# Redesigning a nanobody against ribosomal protein bL21

The target is large ribosomal subunit protein bL21.

Target sequence: MYAVIKTGGKQYRVEVGNKLKVETLPAEVGSDIQLDQVLMIADGEAISAGAPLLDQAKVSATVVSHGRHDKIRIFKMRRRKHYRKQQGHRQNYTEIQITGISA

Starting nanobody, numbered sequentially rather than by an antibody scheme: QVQLQESGGGLVQAGGSLRLSCAASGGTDSITVMGWFRQAPGKEREFVAASIWKYGISYYADSVRGRFTISRDNAKNTVYLEMNSLKPEDTAVYYCAAGTSEYPDPKEEEGYDFWGQGTQVTVSS

Predicted structure:
Amino acid sequence: MYAVIKTGGKQYRVEVGNKLKVETLPAEVGSDIQLDQVLMIADGEAISAGAPLLDQAKVSATVVSHGRHDKIRIFKMRRRKHYRKQQGHRQNYTEIQITGISA
Amino acid sequence: QVQLQESGGGLVQAGGSLRLSCAASGGTDSITVMGWFRQAPGKEREFVAASIWKYGISYYADSVRGRFTISRDNAKNTVYLEMNSLKPEDTAVYYCAAGTSEYPDPKEEEGYDFWGQGTQVTVSS
């Protein structure tokens, strides 16, 4: 049994117990979340597909970790005092473990 | 500036259902998270549920998981809390909150910038 979910603009095929890295989610490590954008669920040959989403389907997960590259925190105000920082960098990924798939 | 208006509270018997609404207006383009908190008499305000629509995820407190569903109106910056299988322990003033952080902390009150005035939910046994 697996589901296809969408988060952060990407699709992922998941099964209960899978750990996967997704686009960064604003969730603390250890949190339980529900992924609301489920595109399909397959249970053997029984396939349920959304148009485009399965509205009643839920995929539950636990946040395992966040991975980040070294954030470029530039406080280079010395030579050009007209700017102090450019930030828009966020964590590169969130690792989640799938805990449930239900329709 | 953002203004939040809750509605839908009331008196209901245990096992019953209510649907709360929270409509956001004014400056709503910056909202990244909307959530519900509740405060029972003599207790601290606690997290109930949140929708982080930029990321398509919902959070629920353990005490309401499986009974409450947070959802949103696709046209109106409105969030709903459908409360089913209500228990007397769910009696509280329910507050809607909205936050604008790019990295919201949906379980913490500090993650929200705007608050409604609350709506009373009373569950009788």

All structures and binding effects here are model predictions, so experiments might show something different.

What is the likely effect of I57V? This change shortens an isoleucine in CDR2, the nanobody's second binding loop. Its original contacts are unknown, because the starting design cannot be placed reliably on the target.

Prediction: Likely a loss in binding. The variant's placement is also uncertain, so no contact explains the loss. I57 stays.

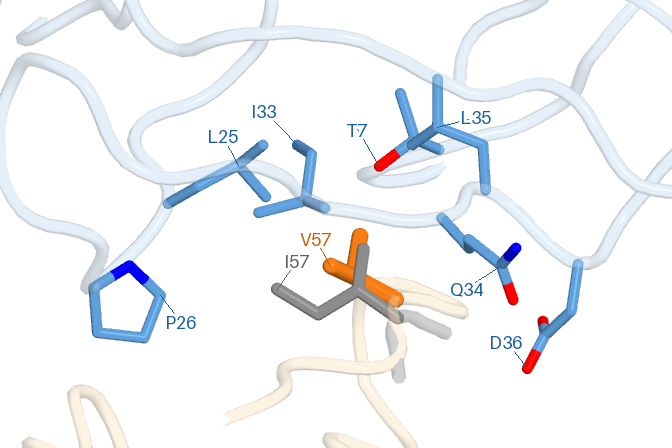
I57V near target L25, P26 and I33 to D36, with the old side chain in gray, the new one in orange and target residues in blue. Throughout, dashed lines are the polar contacts of just the one model drawn; only those that persist from model to model count as bonds in the text.

Does a variant with Y55N, Y59K and D105A outperform the starting design? It replaces two CDR2 tyrosines with polar residues and removes a negative charge from the third binding loop, CDR3. None of the old residues has known contacts.

Prediction: No, it is expected to underperform. There is still no dependable binding position and no way to assign blame, so all three changes are dropped.

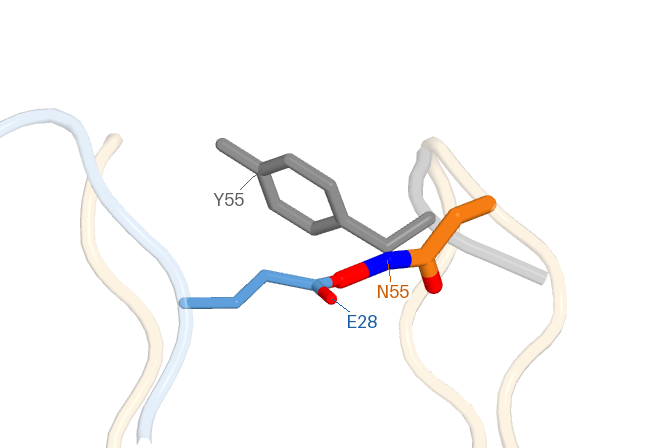
Y55N with target E28, the old binder overlaid on the variant's pose.

Does I57A, which cuts the same CDR2 isoleucine back to a methyl group, reduce affinity for the target?

Prediction: Yes, it reduces the modelled affinity. The complex remains uncertain. Both smaller side chains fare worse, which suggests that bulk at position 57 is useful in the starting sequence.

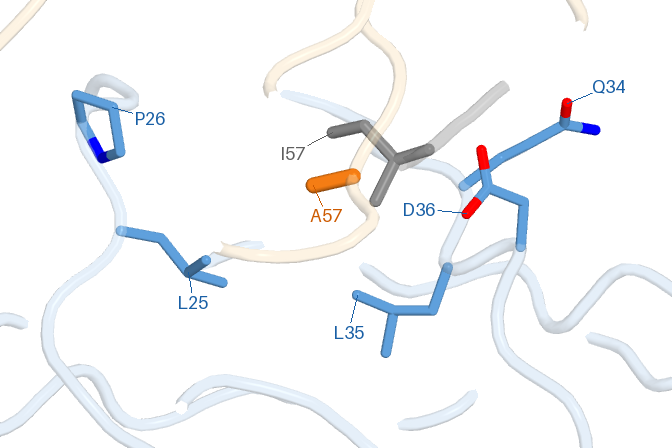
I57A beside target L25, P26, Q34, L35 and D36.

Should Y59F bind worse than the starting design? It removes the hydroxyl from a CDR2 tyrosine whose partners are unknown, leaving the aromatic ring.

Prediction: No, it should bind better. The nanobody now takes a well-defined position, with F59 against target A27 and I33. A plain phenyl ring probably suits these nonpolar residues better than one whose hydroxyl needs water or a hydrogen-bond partner. Y59F is carried forward.

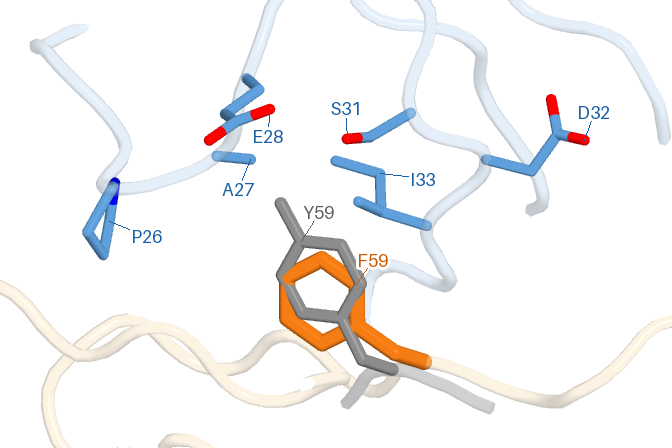
Y59F among target P26, A27, E28, S31, D32 and I33.

True or false: with I57V added to Y59F, the nanobody no longer binds as well as the best design so far? In that design, I57 rests against L25 and P26 in a target loop.

Prediction: True, it is predicted to bind far less well, and its placement becomes unreliable again. With the neighboring residues as they are, isoleucine's extra carbon may be needed to fill this hydrophobic contact. I57 stays.

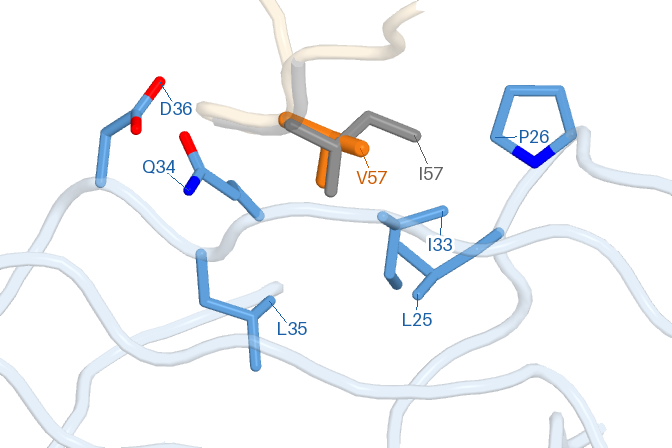
I57V with target L25, P26 and I33 to D36.

How should Y55M rank against the best design so far? The CDR2 tyrosine also lies against target L25 and P26, and methionine replaces its ring with a flexible nonpolar chain.

Prediction: Far below it in computed binding. The model no longer settles on a complex. Hydrophobic character alone seems unable to replace the tyrosine in this version of the loop, and the change is dropped.

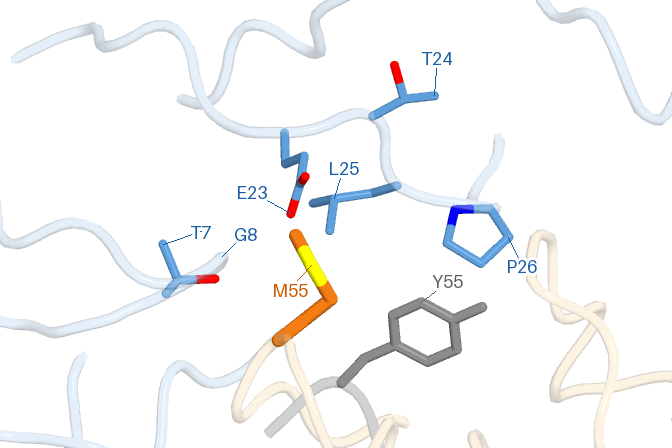
Y55M near target T7, G8 and E23 to P26.

What is the likely effect of Y55K, which puts a positively charged side chain where the tyrosine meets target L25 and P26?

Prediction: Likely a large loss in binding. There is no trustworthy placement to inspect, but losing the ring and bringing a charge to a nonpolar patch could both be costly. Y55 stays.

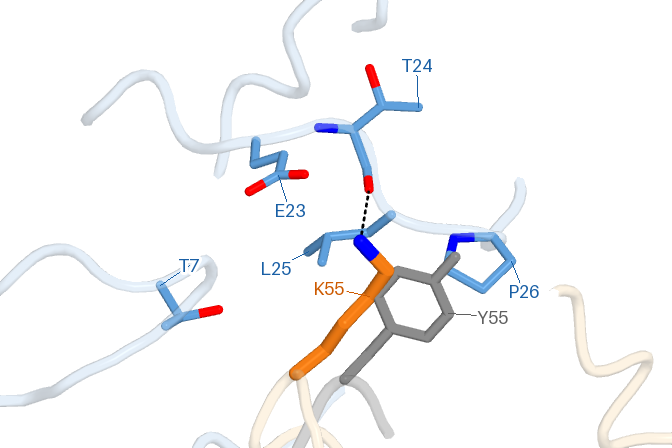
Y55K near target T7 and E23 to P26.

Does P104I outperform the best design so far? This CDR3 proline only grazes target P26.

Prediction: No, it is expected to bind less well. I104 makes no lasting contact, and the nanobody shifts on the target. Proline restricts the backbone, so its value here may lie in shaping the loop. P104 stays.

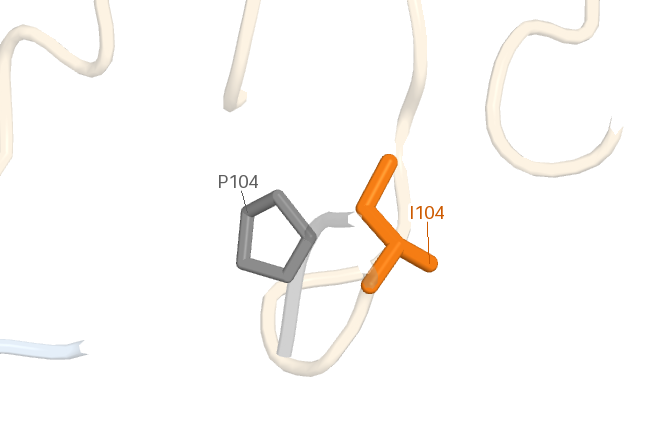
P104I with the old binder overlaid on the variant's pose and no target residue close enough to draw.

Do the CDR2 changes S51G, Y55L and S58G together reduce affinity? S51 has no consistent target partner, while Y55 covers target L25 and P26. S58 forms a backbone-to-backbone hydrogen bond with Q34 in a target strand and also hydrogen-bonds to target D36.

Prediction: Yes, predicted affinity falls sharply, and the binding position becomes uncertain. The new glycines may loosen the loop, and both the tyrosine ring and the S58 hydroxyl are gone. These effects cannot be separated, and the variant is dropped.

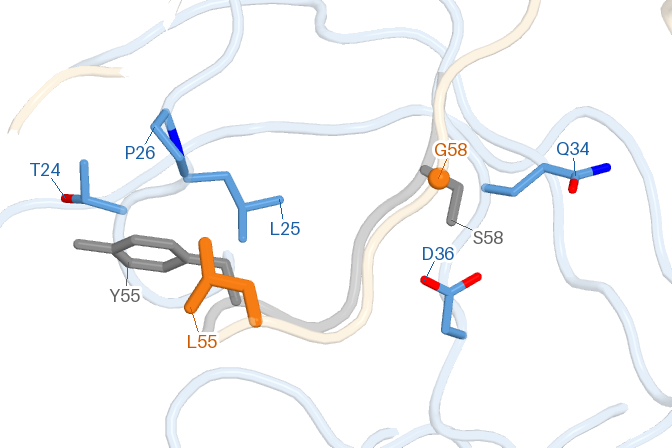
Y55L and S58G overlaid on the earlier design's pose, with target T24 to P26, Q34 and D36.

Should a variant with Y55F, G56N and I57V bind worse than the best design so far? In CDR2, Y55 and I57 share target L25 and P26, while the backbone of G56 hydrogen-bonds to that of target D36.

Prediction: Yes, it should bind far worse, with no clear placement. I57V is already damaging alone in this background, so the result says little about the other two changes. None is kept.

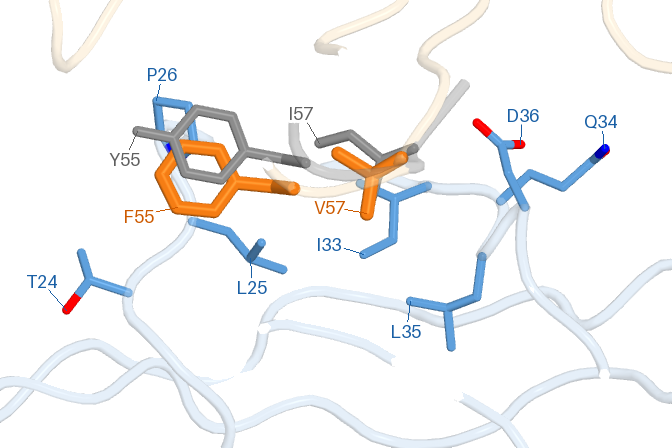
I57V and Y55F with target T24 to P26 and I33 to D36.

True or false: with D105P and E108Y in CDR3, the nanobody no longer binds as well as the best design so far? D105 sits near target E28, which is also negative, and E108 has no regular target contact.

Prediction: False; it is predicted to bind better. P105 makes no persistent contact, Y108 brushes target E28, and nanobody framework residue R65 now leans on target D32. Less repulsion from this acidic surface is a plausible reason, and proline may also steady the loop. Neither change is tested alone, and both are carried forward.

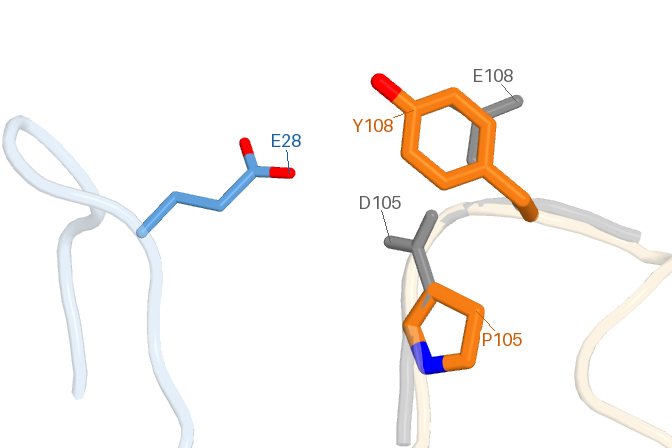
D105P and E108Y with target E28.

How should S58T rank against the best design so far? It adds a methyl group to the CDR2 serine that bonds to target D36 and the backbone of target Q34.

Prediction: Far below it in modelled binding. T58 keeps the backbone bond to Q34 but loses the hydrogen bond to D36. Branching next to the backbone may keep its hydroxyl from facing the aspartate. S58 stays.

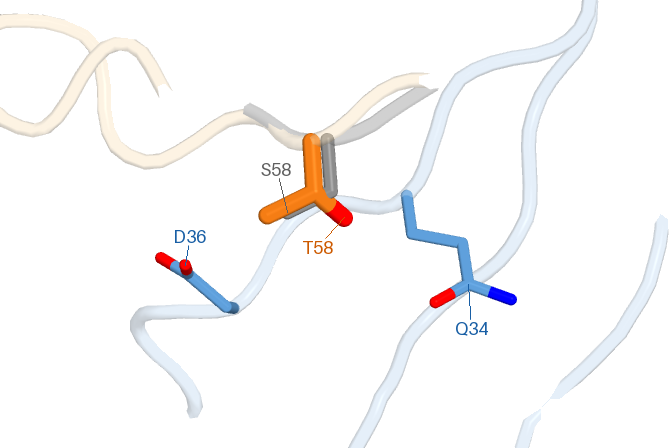
S58T beside target Q34 and D36.

What is the likely effect of G56S? It gives a side chain to the CDR2 glycine that pairs with the backbone of target D36.

Prediction: Likely a loss in binding. S56 keeps that pairing and adds a hydrogen bond and close contact with target Q37, while nanobody Y55 reaches target E23. However, nanobody I57 loses touch with target P26. The loop may have to adjust to hold a side chain here, at a cost the new contacts do not repay. G56 stays.

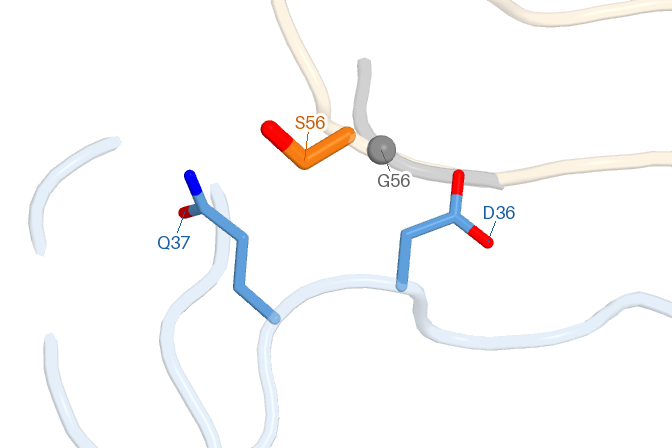
G56S beside target D36 and Q37.

Does a variant with I52Y, I57H and S58K outperform the best design so far? In CDR2, I52 lightly touches target P26, I57 sits against target L25 and P26, and S58 bonds to target Q34 and D36.

Prediction: No, it is expected to bind far worse, and it cannot be placed with confidence. Histidine may be too polar for the hydrophobic patch and lysine too long to replace serine, though no single change is isolated. All three are dropped.

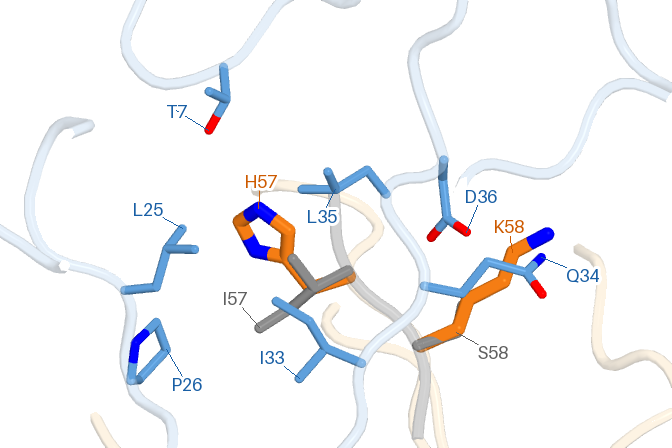
I57H and S58K overlaid on the earlier design's pose, with target T7, L25, P26 and I33 to D36.

Do G56K, S58L and Y108H together reduce affinity? G56 and S58 tie CDR2 to target D36 and Q34 through hydrogen bonds, and Y108 in CDR3 just reaches target E28.

Prediction: Yes, they reduce the computed affinity. K56 lies against target Q37 but loses the backbone bond to D36. L58 still pairs with Q34, yet touches D36 without a hydrogen bond. H108 has no stable contact, and nanobody R65 no longer rests on target D32. The lost bonds to D36 may contribute, and the variant is dropped.

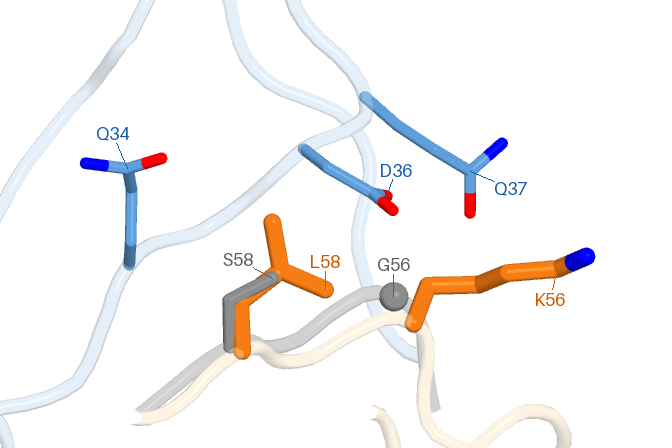
S58L and G56K with target Q34, D36 and Q37.

Should a variant with Y55M, I57V and S58N bind worse than the best design so far? These changes replace both CDR2 residues that cover target L25 and P26, along with the serine that bonds to target Q34 and D36.

Prediction: No, it should bind better. M55 lies along target E23 and L25 and makes a backbone hydrogen bond to target T7. V57 fits against target L25 and I33. N58 preserves the serine's bonds and adds another to Q34. Elsewhere, nanobody Y60 gains a hydrogen bond to target Q34 and nanobody P106 meets target P26, while nanobody T69 loses its hydrogen bond to target K58.

Y55M and I57V each do badly alone in earlier designs, so context matters. Asparagine may seat the loop in a way that suits them, but S58N is never tested alone, and CDR3 has also changed since those variants. All three changes are carried forward.

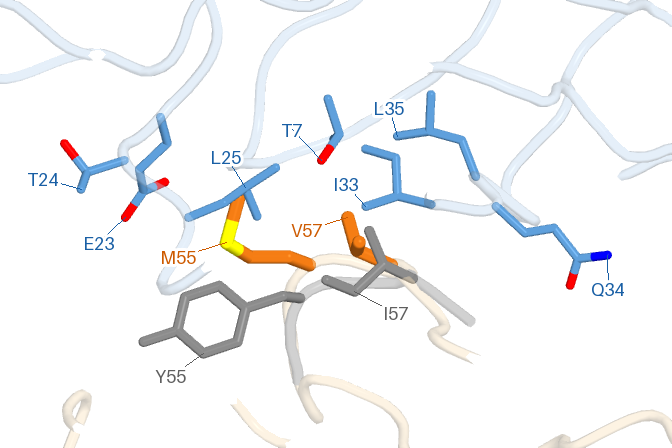
Y55M and I57V with target T7, E23 to L25 and I33 to L35.

True or false: with W53A, the nanobody no longer binds as well as the best design so far? This bulky CDR2 tryptophan has no sustained contact with the target.

Prediction: False; it is predicted to bind better. A53 only skims target Q37, but nanobody M55 now also touches target G8. Removing the large ring may let the loop settle closer. W53A is kept.

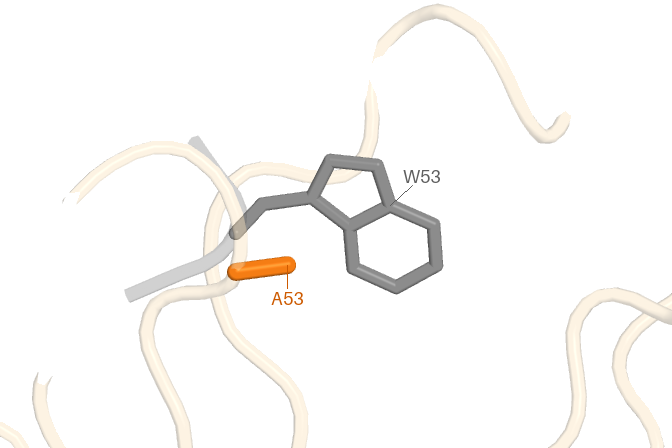
W53A, with no target residue close enough to draw.

The best design overall carries W53A, Y55M, I57V, S58N, Y59F, D105P and E108Y. It has a confidently modelled interface and is predicted to bind far better than the start.

Final sequence: QVQLQESGGGLVQAGGSLRLSCAASGGTDSITVMGWFRQAPGKEREFVAASIAKMGVNFYADSVRGRFTISRDNAKNTVYLEMNSLKPEDTAVYYCAAGTSEYPPPKYEEGYDFWGQGTQVTVSS

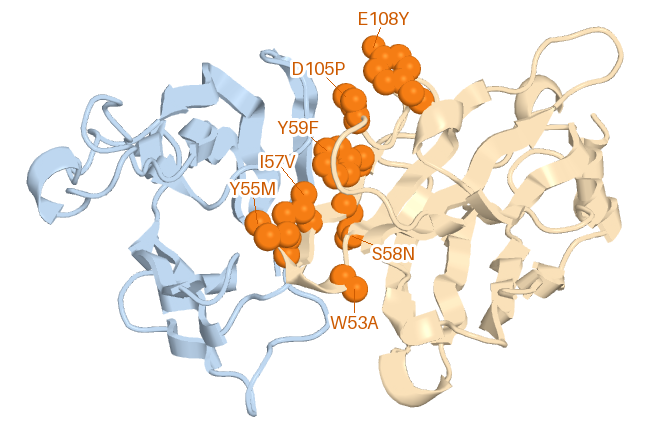
The whole final complex, with the target in pale blue, the nanobody in pale orange and side chains that differ from the start as orange spheres.

The predictions favor a CDR2 that pairs its backbone with target Q34 and D36. Glycine is preferred at nanobody position 56. Position 58 does best with a compact polar side chain that hydrogen-bonds to D36, as serine and asparagine do. Framework residues extend this edge, with Y60 bonding to target Q34 and R65 forming a salt bridge with target D32.

Beside those bonds, the predictions favor nonpolar cover for target L25, P26, A27 and I33. Nanobody F59 meets A27 and I33, M55 and V57 share L25, and I52, P105 and P106 gather around P26. Positions 55 and 57 are best judged with their neighbors, since methionine and valine succeed here only together and alongside N58. Position 53 does better with alanine than tryptophan. Near target E28, a less acidic CDR3 is favored, with K107 forming a salt bridge and Y108 a hydrogen bond.

The predictions argue against adding a side chain at nanobody position 56, giving up the bond from position 58 to target D36, swapping P104 for isoleucine, or trimming the side chains at 55 and 57 in isolation.